A binder for this GFA family protein from Rhizobiaceae has to cover a chemically mixed surface. Aromatic rings project from the target's loops, and among them lie charged side chains and backbone groups that are otherwise satisfied by water. The problem is to bury the rings while leaving those polar groups with suitable partners. All structures and binding outcomes described here are computed, not measured.

Target sequence: MKKTYHGSCHCGAIRYECVLDFDEGLRRCNCSFCRRTRMLKTFTKREDFKLLSGGDHLVSYRADTSGWPVGDVDHYFCKRCGIRPFSRGYLKDFMGHFYCINAGTLDDVSEEEFSAAPVIYENGLADDFFNPPPENLRAHL

Starting 65-residue minibinder: MKFAEKYGEEAAPYYFKLTVVLQRNGKEATKEDLERFEEALKVLKKNEEEGEKALEELFEYILSR

Here is the predicted structure of the unmutated complex.
Amino acid sequence: MKKTYHGSCHCGAIRYECVLDFDEGLRRCNCSFCRRTRMLKTFTKREDFKLLSGGDHLVSYRADTSGWPVGDVDHYFCKRCGIRPFSRGYLKDFMGHFYCINAGTLDDVSEEEFSAAPVIYENGLADDFFNPPPENLRAHL
Amino acid sequence: MKFAEKYGEEAAPYYFKLTVVLQRNGKEATKEDLERFEEALKVLKKNEEEGEKALEELFEYILSR
Repeated sequence: MKKTYHGSCHCGAIRYECVLDFDEGLRRCNCSFCRRTRMLKTFTKREDFKLLSGGDHLVSYRADTSGWPVGDVDHYFCKRCGIRPFSRGYLKDFMGHFYCINAGTLDDVSEEEFSAAPVIYENGLADDFFNPPPENLRAHL
Repeated sequence: MKFAEKYGEEAAPYYFKLTVVLQRNGKEATKEDLERFEEALKVLKKNEEEGEKALEELFEYILSR
């Protein structure tokens, strides 16, 4: 079920709202970037996201000339506290314009909602977005 | 990204549901599952009701096998 949620970085400078459906799963990937960020991911369309404040605190990362995946995605960090609240990008053949939300930065999700959400593992190292890594290799994702 | 062909924005919710159905039930995606998924998405693009029925049938099959 879709609901509106609100999120923030740790220092509170960046605040946003978005529409999410937790039944779609919270995702952990083993690719190089996701392993470093340890982000529990969920996705929403651009029209379902709004930055409420703190645009002056956003620092972005992407490779200017490289292709997938960094070239098509802006990864945002708070310049003060370092927290990554979201990324945005464009995937023409999948979602179009989207935001990827760090579910850990949501402020108004209940413990019951969060605990009930499916956790879905992605095998980005193998470029396999249908089957997870083996169970023994995903304990720390 | 083979699954992310030209199915448009309508594909994402069904992709999310497919991966939830598979992983919550301890199932691995077979080649047949993926072929049926892609075909159902093509049908969905032409006729929403028929495509949704095809996707539901695929999910029920995965749950039962």

The binder meets the target mainly through its N-terminal loop and first helix. Binder residues F3 and Y15 both lie against target F94, F129 and F130, while binder F16 and T19 engage target R27. Each variant is compared with the parent, the best design up to that point, which at first is the starting sequence.

With A29V in place, predicted binding to the target is about the same as for the parent. Binder position 29 lies in the loop after the first helix and hydrogen bonds to target N131 through its backbone, which valine can do as well as alanine. Valine also reaches target F130, but the added contact brings no evident benefit, and the edit is not kept.

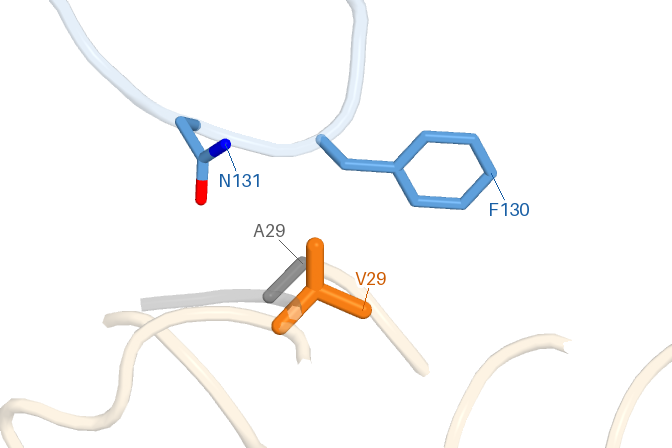
A29V beside target F130 and N131, with the old side chain in gray, the new one in orange and target residues in blue. Only one of the repeated predictions is pictured each time, with dashes for its possible hydrogen bonds; the text goes by what most predictions agree on, which may be fewer bonds.

The F3W+Y15N double substitution sharply reduces predicted affinity. In the parent, both binder rings cover target F94, F129 and F130, and Y15, on the first helix, also hydrogen bonds to the F129 backbone. The variant cannot be placed reliably on the target, so its contacts are unknown. Asparagine is probably too short and polar to replace tyrosine, and tryptophan may crowd the loop, but the two effects cannot be separated. Both edits are dropped.

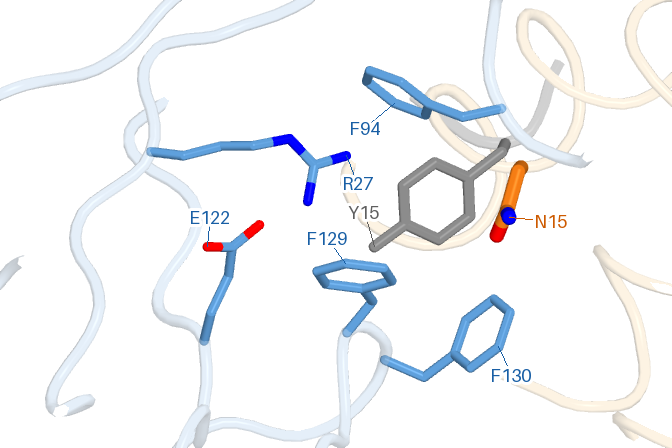
Y15N with target R27, F94, E122, F129 and F130.

On trying F3S+A4L, modelled binding rises. Serine gives up the ring contacts of binder position 3 and only grazes target D127 and F129. Next door in the loop, leucine reaches F94, F129 and F130, where alanine reached only F94. Binder E5 gains contact with target L91 and binder A11 with F94, although binder F16 loses its contact with F94. The job of covering the aromatic cluster thus moves along by one residue, perhaps to a better angle of approach. Neither edit can be credited alone, and the pair becomes the parent.

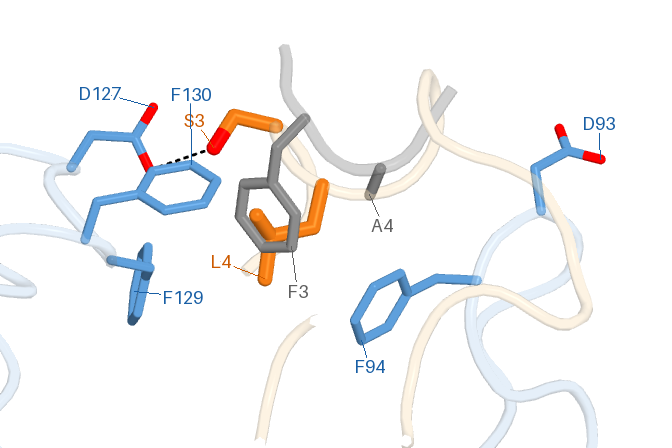
F3S+A4L with target D93, F94, D127, F129 and F130.

In this new background, A29V is predicted to make the binder hold the target no differently. Valine again preserves the backbone bond to target N131 and adds contact with F130, while binder E5 shifts from target D93 toward K92. Touching an aromatic ring is evidently not enough to improve a design, and alanine stays.

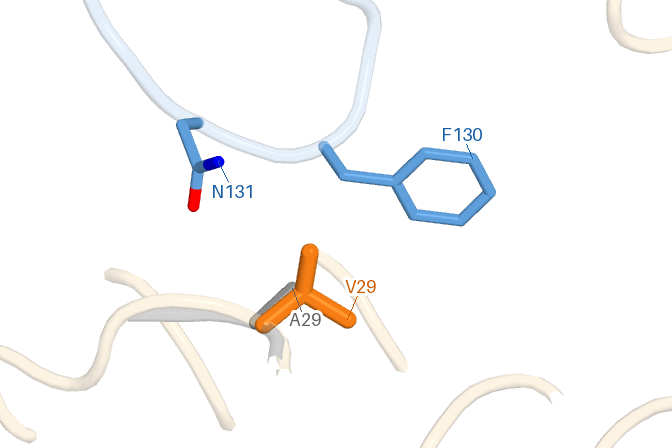
A29V with target F130 and N131.

Against the target, the E28D variant is computed to perform on par with the parent. Glutamate at this binder loop position makes only glancing contact with target N131, and so does aspartate. Shortening an acid that is scarcely engaged changes little, and the edit is not retained.

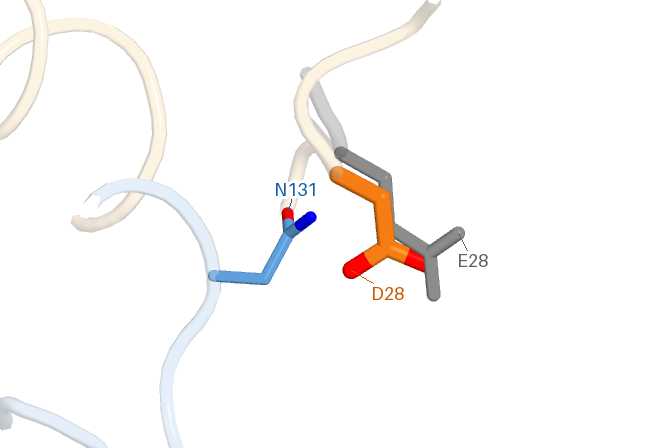
E28D near target N131.

E9G, in the binder's N-terminal loop, disfavors binding in the prediction. The backbone hydrogen bond from position 9 to the backbone of target D93 survives, but binder A11 loses contact with target F94. Glycine here follows another glycine, G8, and the extra freedom may loosen the approach to the first helix. The parent keeps E9.

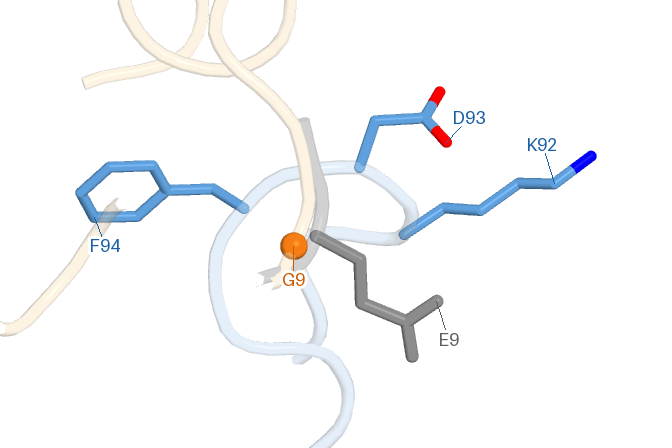
E9G with target K92, D93 and F94.

With S3A+G8A in place, binding is expected to be weaker than for the parent. Alanine at binder position 3 skims target D127 and F129 much as serine does. At position 8, glycine's backbone bond to target D93 disappears, leaving alanine only loosely near D93 and F94. Binder E5 also loses contact with target L91 and D93, though binder F16 regains F94. The loop may need a conformation that glycine adopts more easily, but the missing serine hydroxyl could matter too. Neither edit is carried forward.

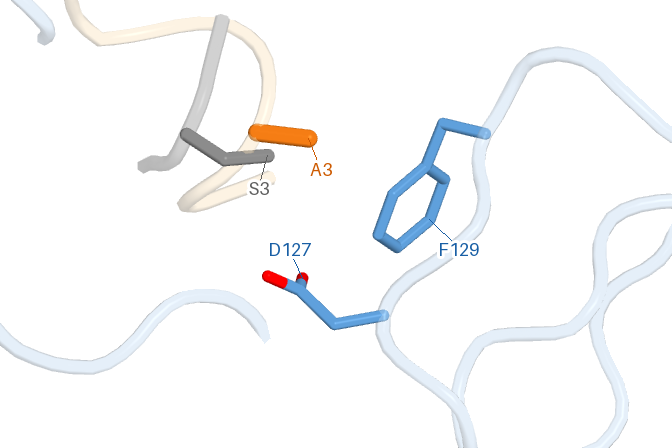
S3A with target D127 and F129.

The P13A substitution reduces computed affinity. Proline and alanine, early in the binder's first helix, are both only marginally in touch with target E24, so direct contacts do not explain the decline. Farther along, binder R24 loses its hydrogen bond to the backbone of target A116. Proline's constrained backbone may help set the helix in position, and it is retained.

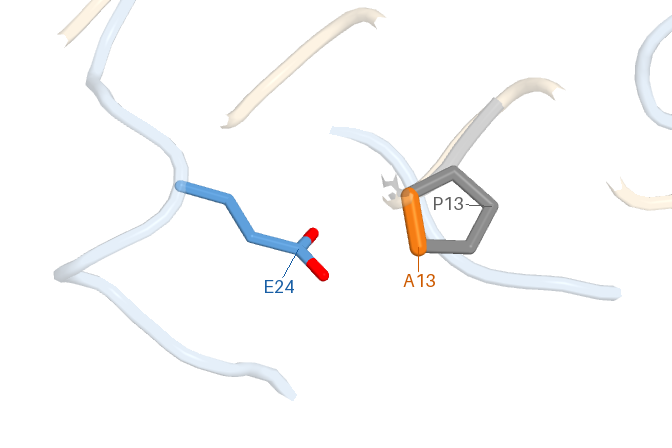
P13A near target E24.

When E28L is tried, modelled binding rises. Where the binder's glutamate only brushed target N131, leucine rests against both N131 and P132. A proline ring offers a nonpolar surface, and leucine can approach it without the cost of stripping water from a carboxylate, which would also explain why aspartate offered nothing. Elsewhere, binder M1 gains target L91, binder E5 moves from the like-charged D93 toward K92, and binder V20 loses target E24. E28L joins F3S+A4L in the parent.

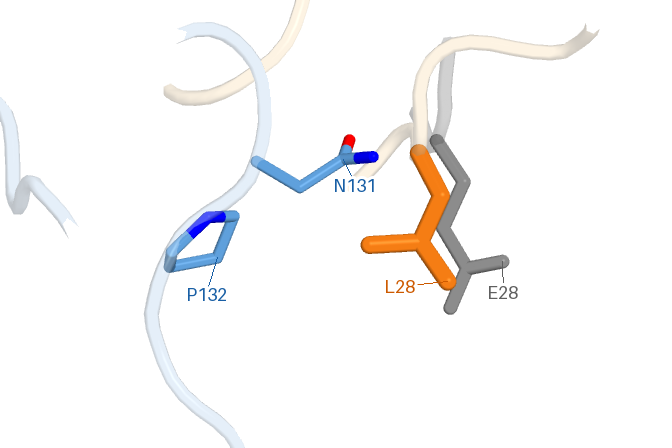
E28L with target N131 and P132.

E5D is predicted to make the binder bind better. Glutamate at this loop position contacts target L91 and K92 and hydrogen bonds to the K92 backbone. Aspartate contacts L91 and D93 and bonds to the backbone of K92, D93 and F94. New backbone-to-backbone bonds join binder K6 to D93 and binder G8 to F94, and binder M1 reaches F94. The shorter side chain seems to gather the target's backbone NH groups around its carboxylate and draw the two loops together, apparently outweighing the nearby negative charge of D93. The edit is added to the parent.

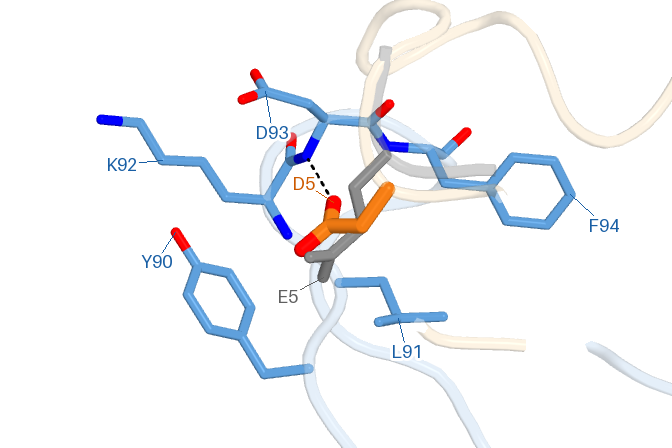
E5D with target Y90, L91, K92, D93 and F94.

Against the target, the T19Q variant is predicted to perform far worse than the parent. Threonine, in the middle of the binder's first helix, hydrogen bonds to target R27. Glutamine bonds to R27 too, adds bonds to target E122 and the F129 backbone, and contacts I120, while binder Q23 gains a bond to the F130 backbone. However, the backbone of binder F16 loses its bond to R27. The longer side chain may disturb the seating of the helix around this arginine, though the contacts hardly account for so large a fall. More hydrogen bonds need not mean a better interface, and T19 stays.

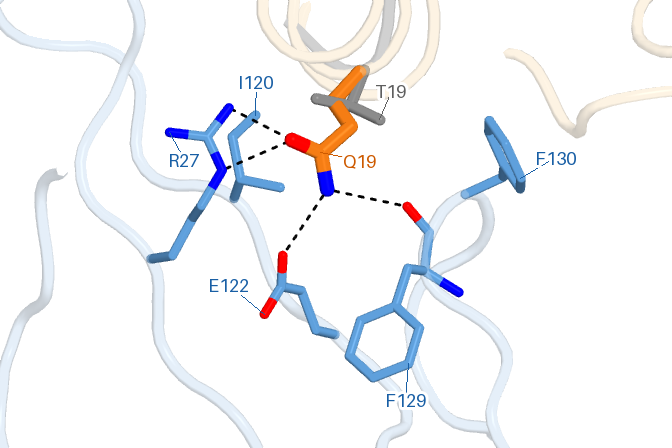
T19Q with target R27, I120, E122, F129 and F130.

E48R, in the binder's third helix, has a neutral influence on computed binding. Neither side chain keeps in contact with the target, so the charge reversal probably lies too far away to matter. It is not adopted.

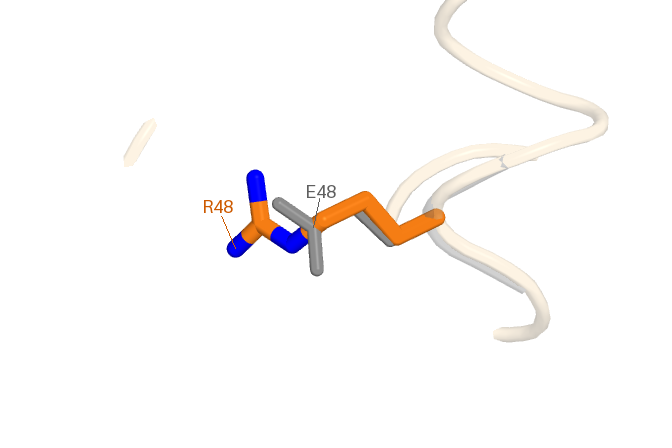
E48R, with no target residue close enough to draw.

With I62V in place, expected binding is about the same as for the parent. This third-helix position is off the interface with either side chain. Binder R24 recovers its bond to the backbone of target A116, with no apparent benefit, and the parent is unchanged.

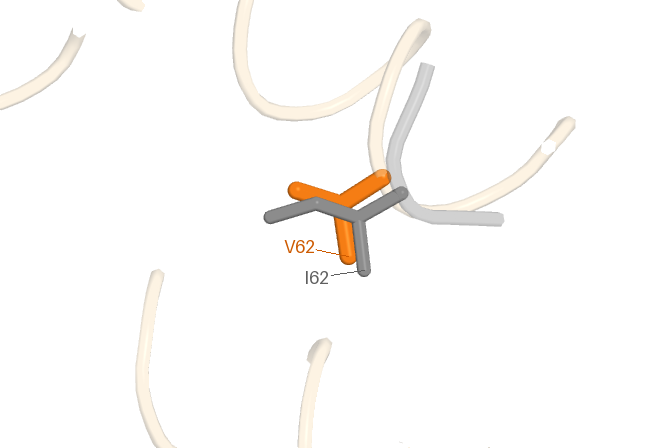
I62V, with no target residue near enough to show.

The A11N substitution lowers predicted affinity. Alanine, at the start of the binder's first helix, lies against target F94 and hydrogen bonds to it backbone to backbone. Asparagine keeps only a faint contact, and binder G8 and A12 lose their backbone bonds to F94 as well. Binder F37 also loses target F130. New contacts from binder E9 to target M95 and G96, and from binder F16 to F94, do not compensate. A larger, polar side chain seems to spoil a close fit, so alanine remains.

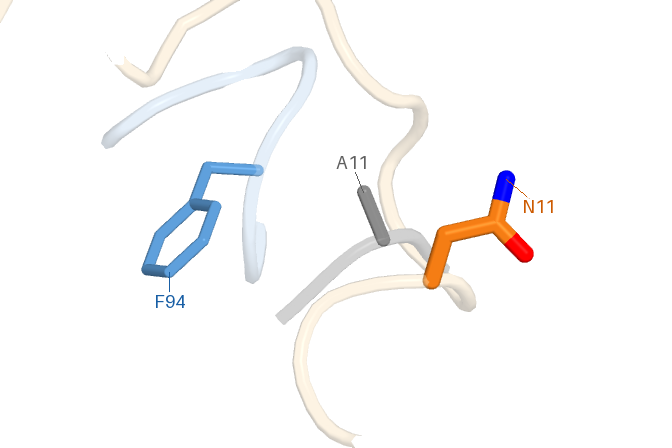
A11N beside target F94.

On trying Y14F, modelled binding holds steady. Although it neighbors Y15 on the first helix, binder position 14 makes no lasting contact with the target as either residue. Its hydroxyl appears dispensable for binding, and the edit is not kept.

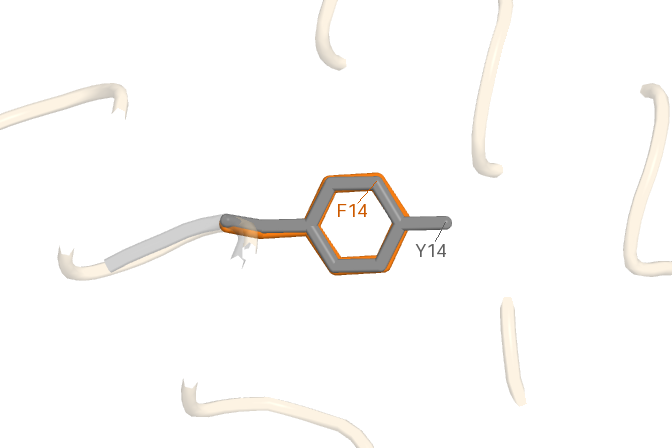
Y14F, with no target residue within drawing range.

Applied to the present parent, E9G is predicted to make the binder bind worse. Glutamate lightly contacts target K45 and the stretch from K92 to G96, whereas glycine skims only D93, F94 and M95. Binder G8 and A11 lose their backbone bonds to F94, and binder Y7 loses target F130. As before, the neighbors suffer, which supports the inference that glycine makes this loop too flexible. The edit is again discarded.

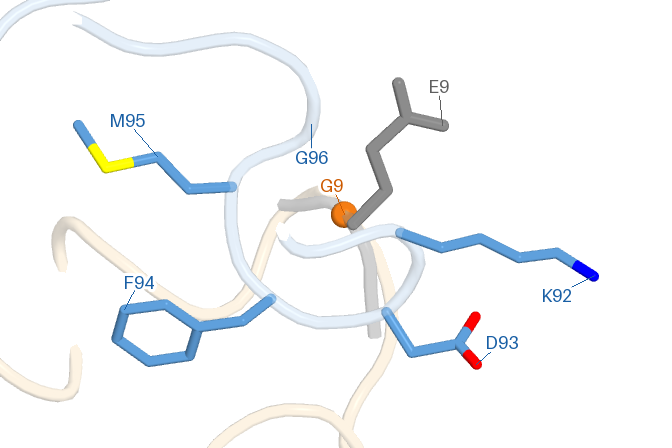
E9G with target K92, D93, F94, M95 and G96.

Against the target, the E10F+F16E variant is computed to perform far worse than the parent. Binder loop position 10 only grazes target F94 with either side chain. On the first helix, F16 lies against target E24, R27, F43 and M95. Glutamate keeps the backbone bond to R27 but loses F43 and M95, and it brings a negative charge close to target E24. The N-terminal loop also shifts, with binder M1 losing F43 and binder D5 losing L91. Lost nonpolar burial and repulsion at position 16 are the likelier causes, although F16E is not tested alone. Both edits are dropped.

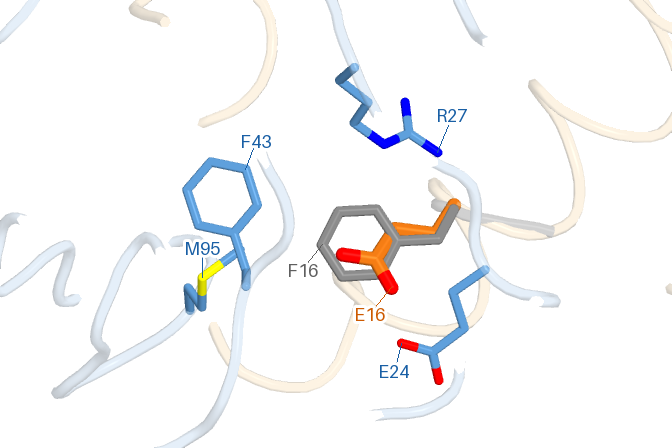
F16E with target E24, R27, F43 and M95.

The best design overall carries F3S+A4L+E5D+E28L. It is predicted to bind far better than the starting design, and its interface is modelled with confidence.

Final sequence: MKSLDKYGEEAAPYYFKLTVVLQRNGKLATKEDLERFEEALKVLKKNEEEGEKALEELFEYILSR

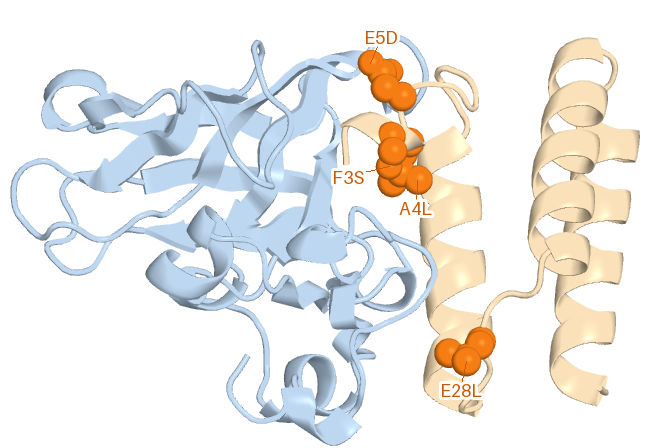
The final complex, with the target in pale blue, the binder in pale orange and side chains that differ from the start as orange spheres.

The predictions favor a binder that covers the target's F94, F129 and F130 with nonpolar surface, supplied here by L4 and Y15 with help from M1, Y7, L18, L34 and F37. Beside L4, the small polar S3 hydrogen bonds to target D127. The target backbone from K92 to F94 is best served by a short carboxylate at binder position 5 and a closely fitting loop, with glycine at 8, alanine at 11 and proline at 13. Along the helix, the favored arrangement has an aromatic ring at 16 against target F43 and M95, a compact threonine at 19 for target R27, and V20 and Q23 over target I120. At 28, leucine is preferred to an acid beside target N131.

The predictions argue against glycine at binder position 9 and longer polar side chains at 11 and 19. On the less direct evidence of paired edits, they also discourage alanine at 8 and trading the rings at 15 and 16 for polar or acidic groups. The edits tried at 14, 29, 48 and 62 leave predicted binding essentially unchanged.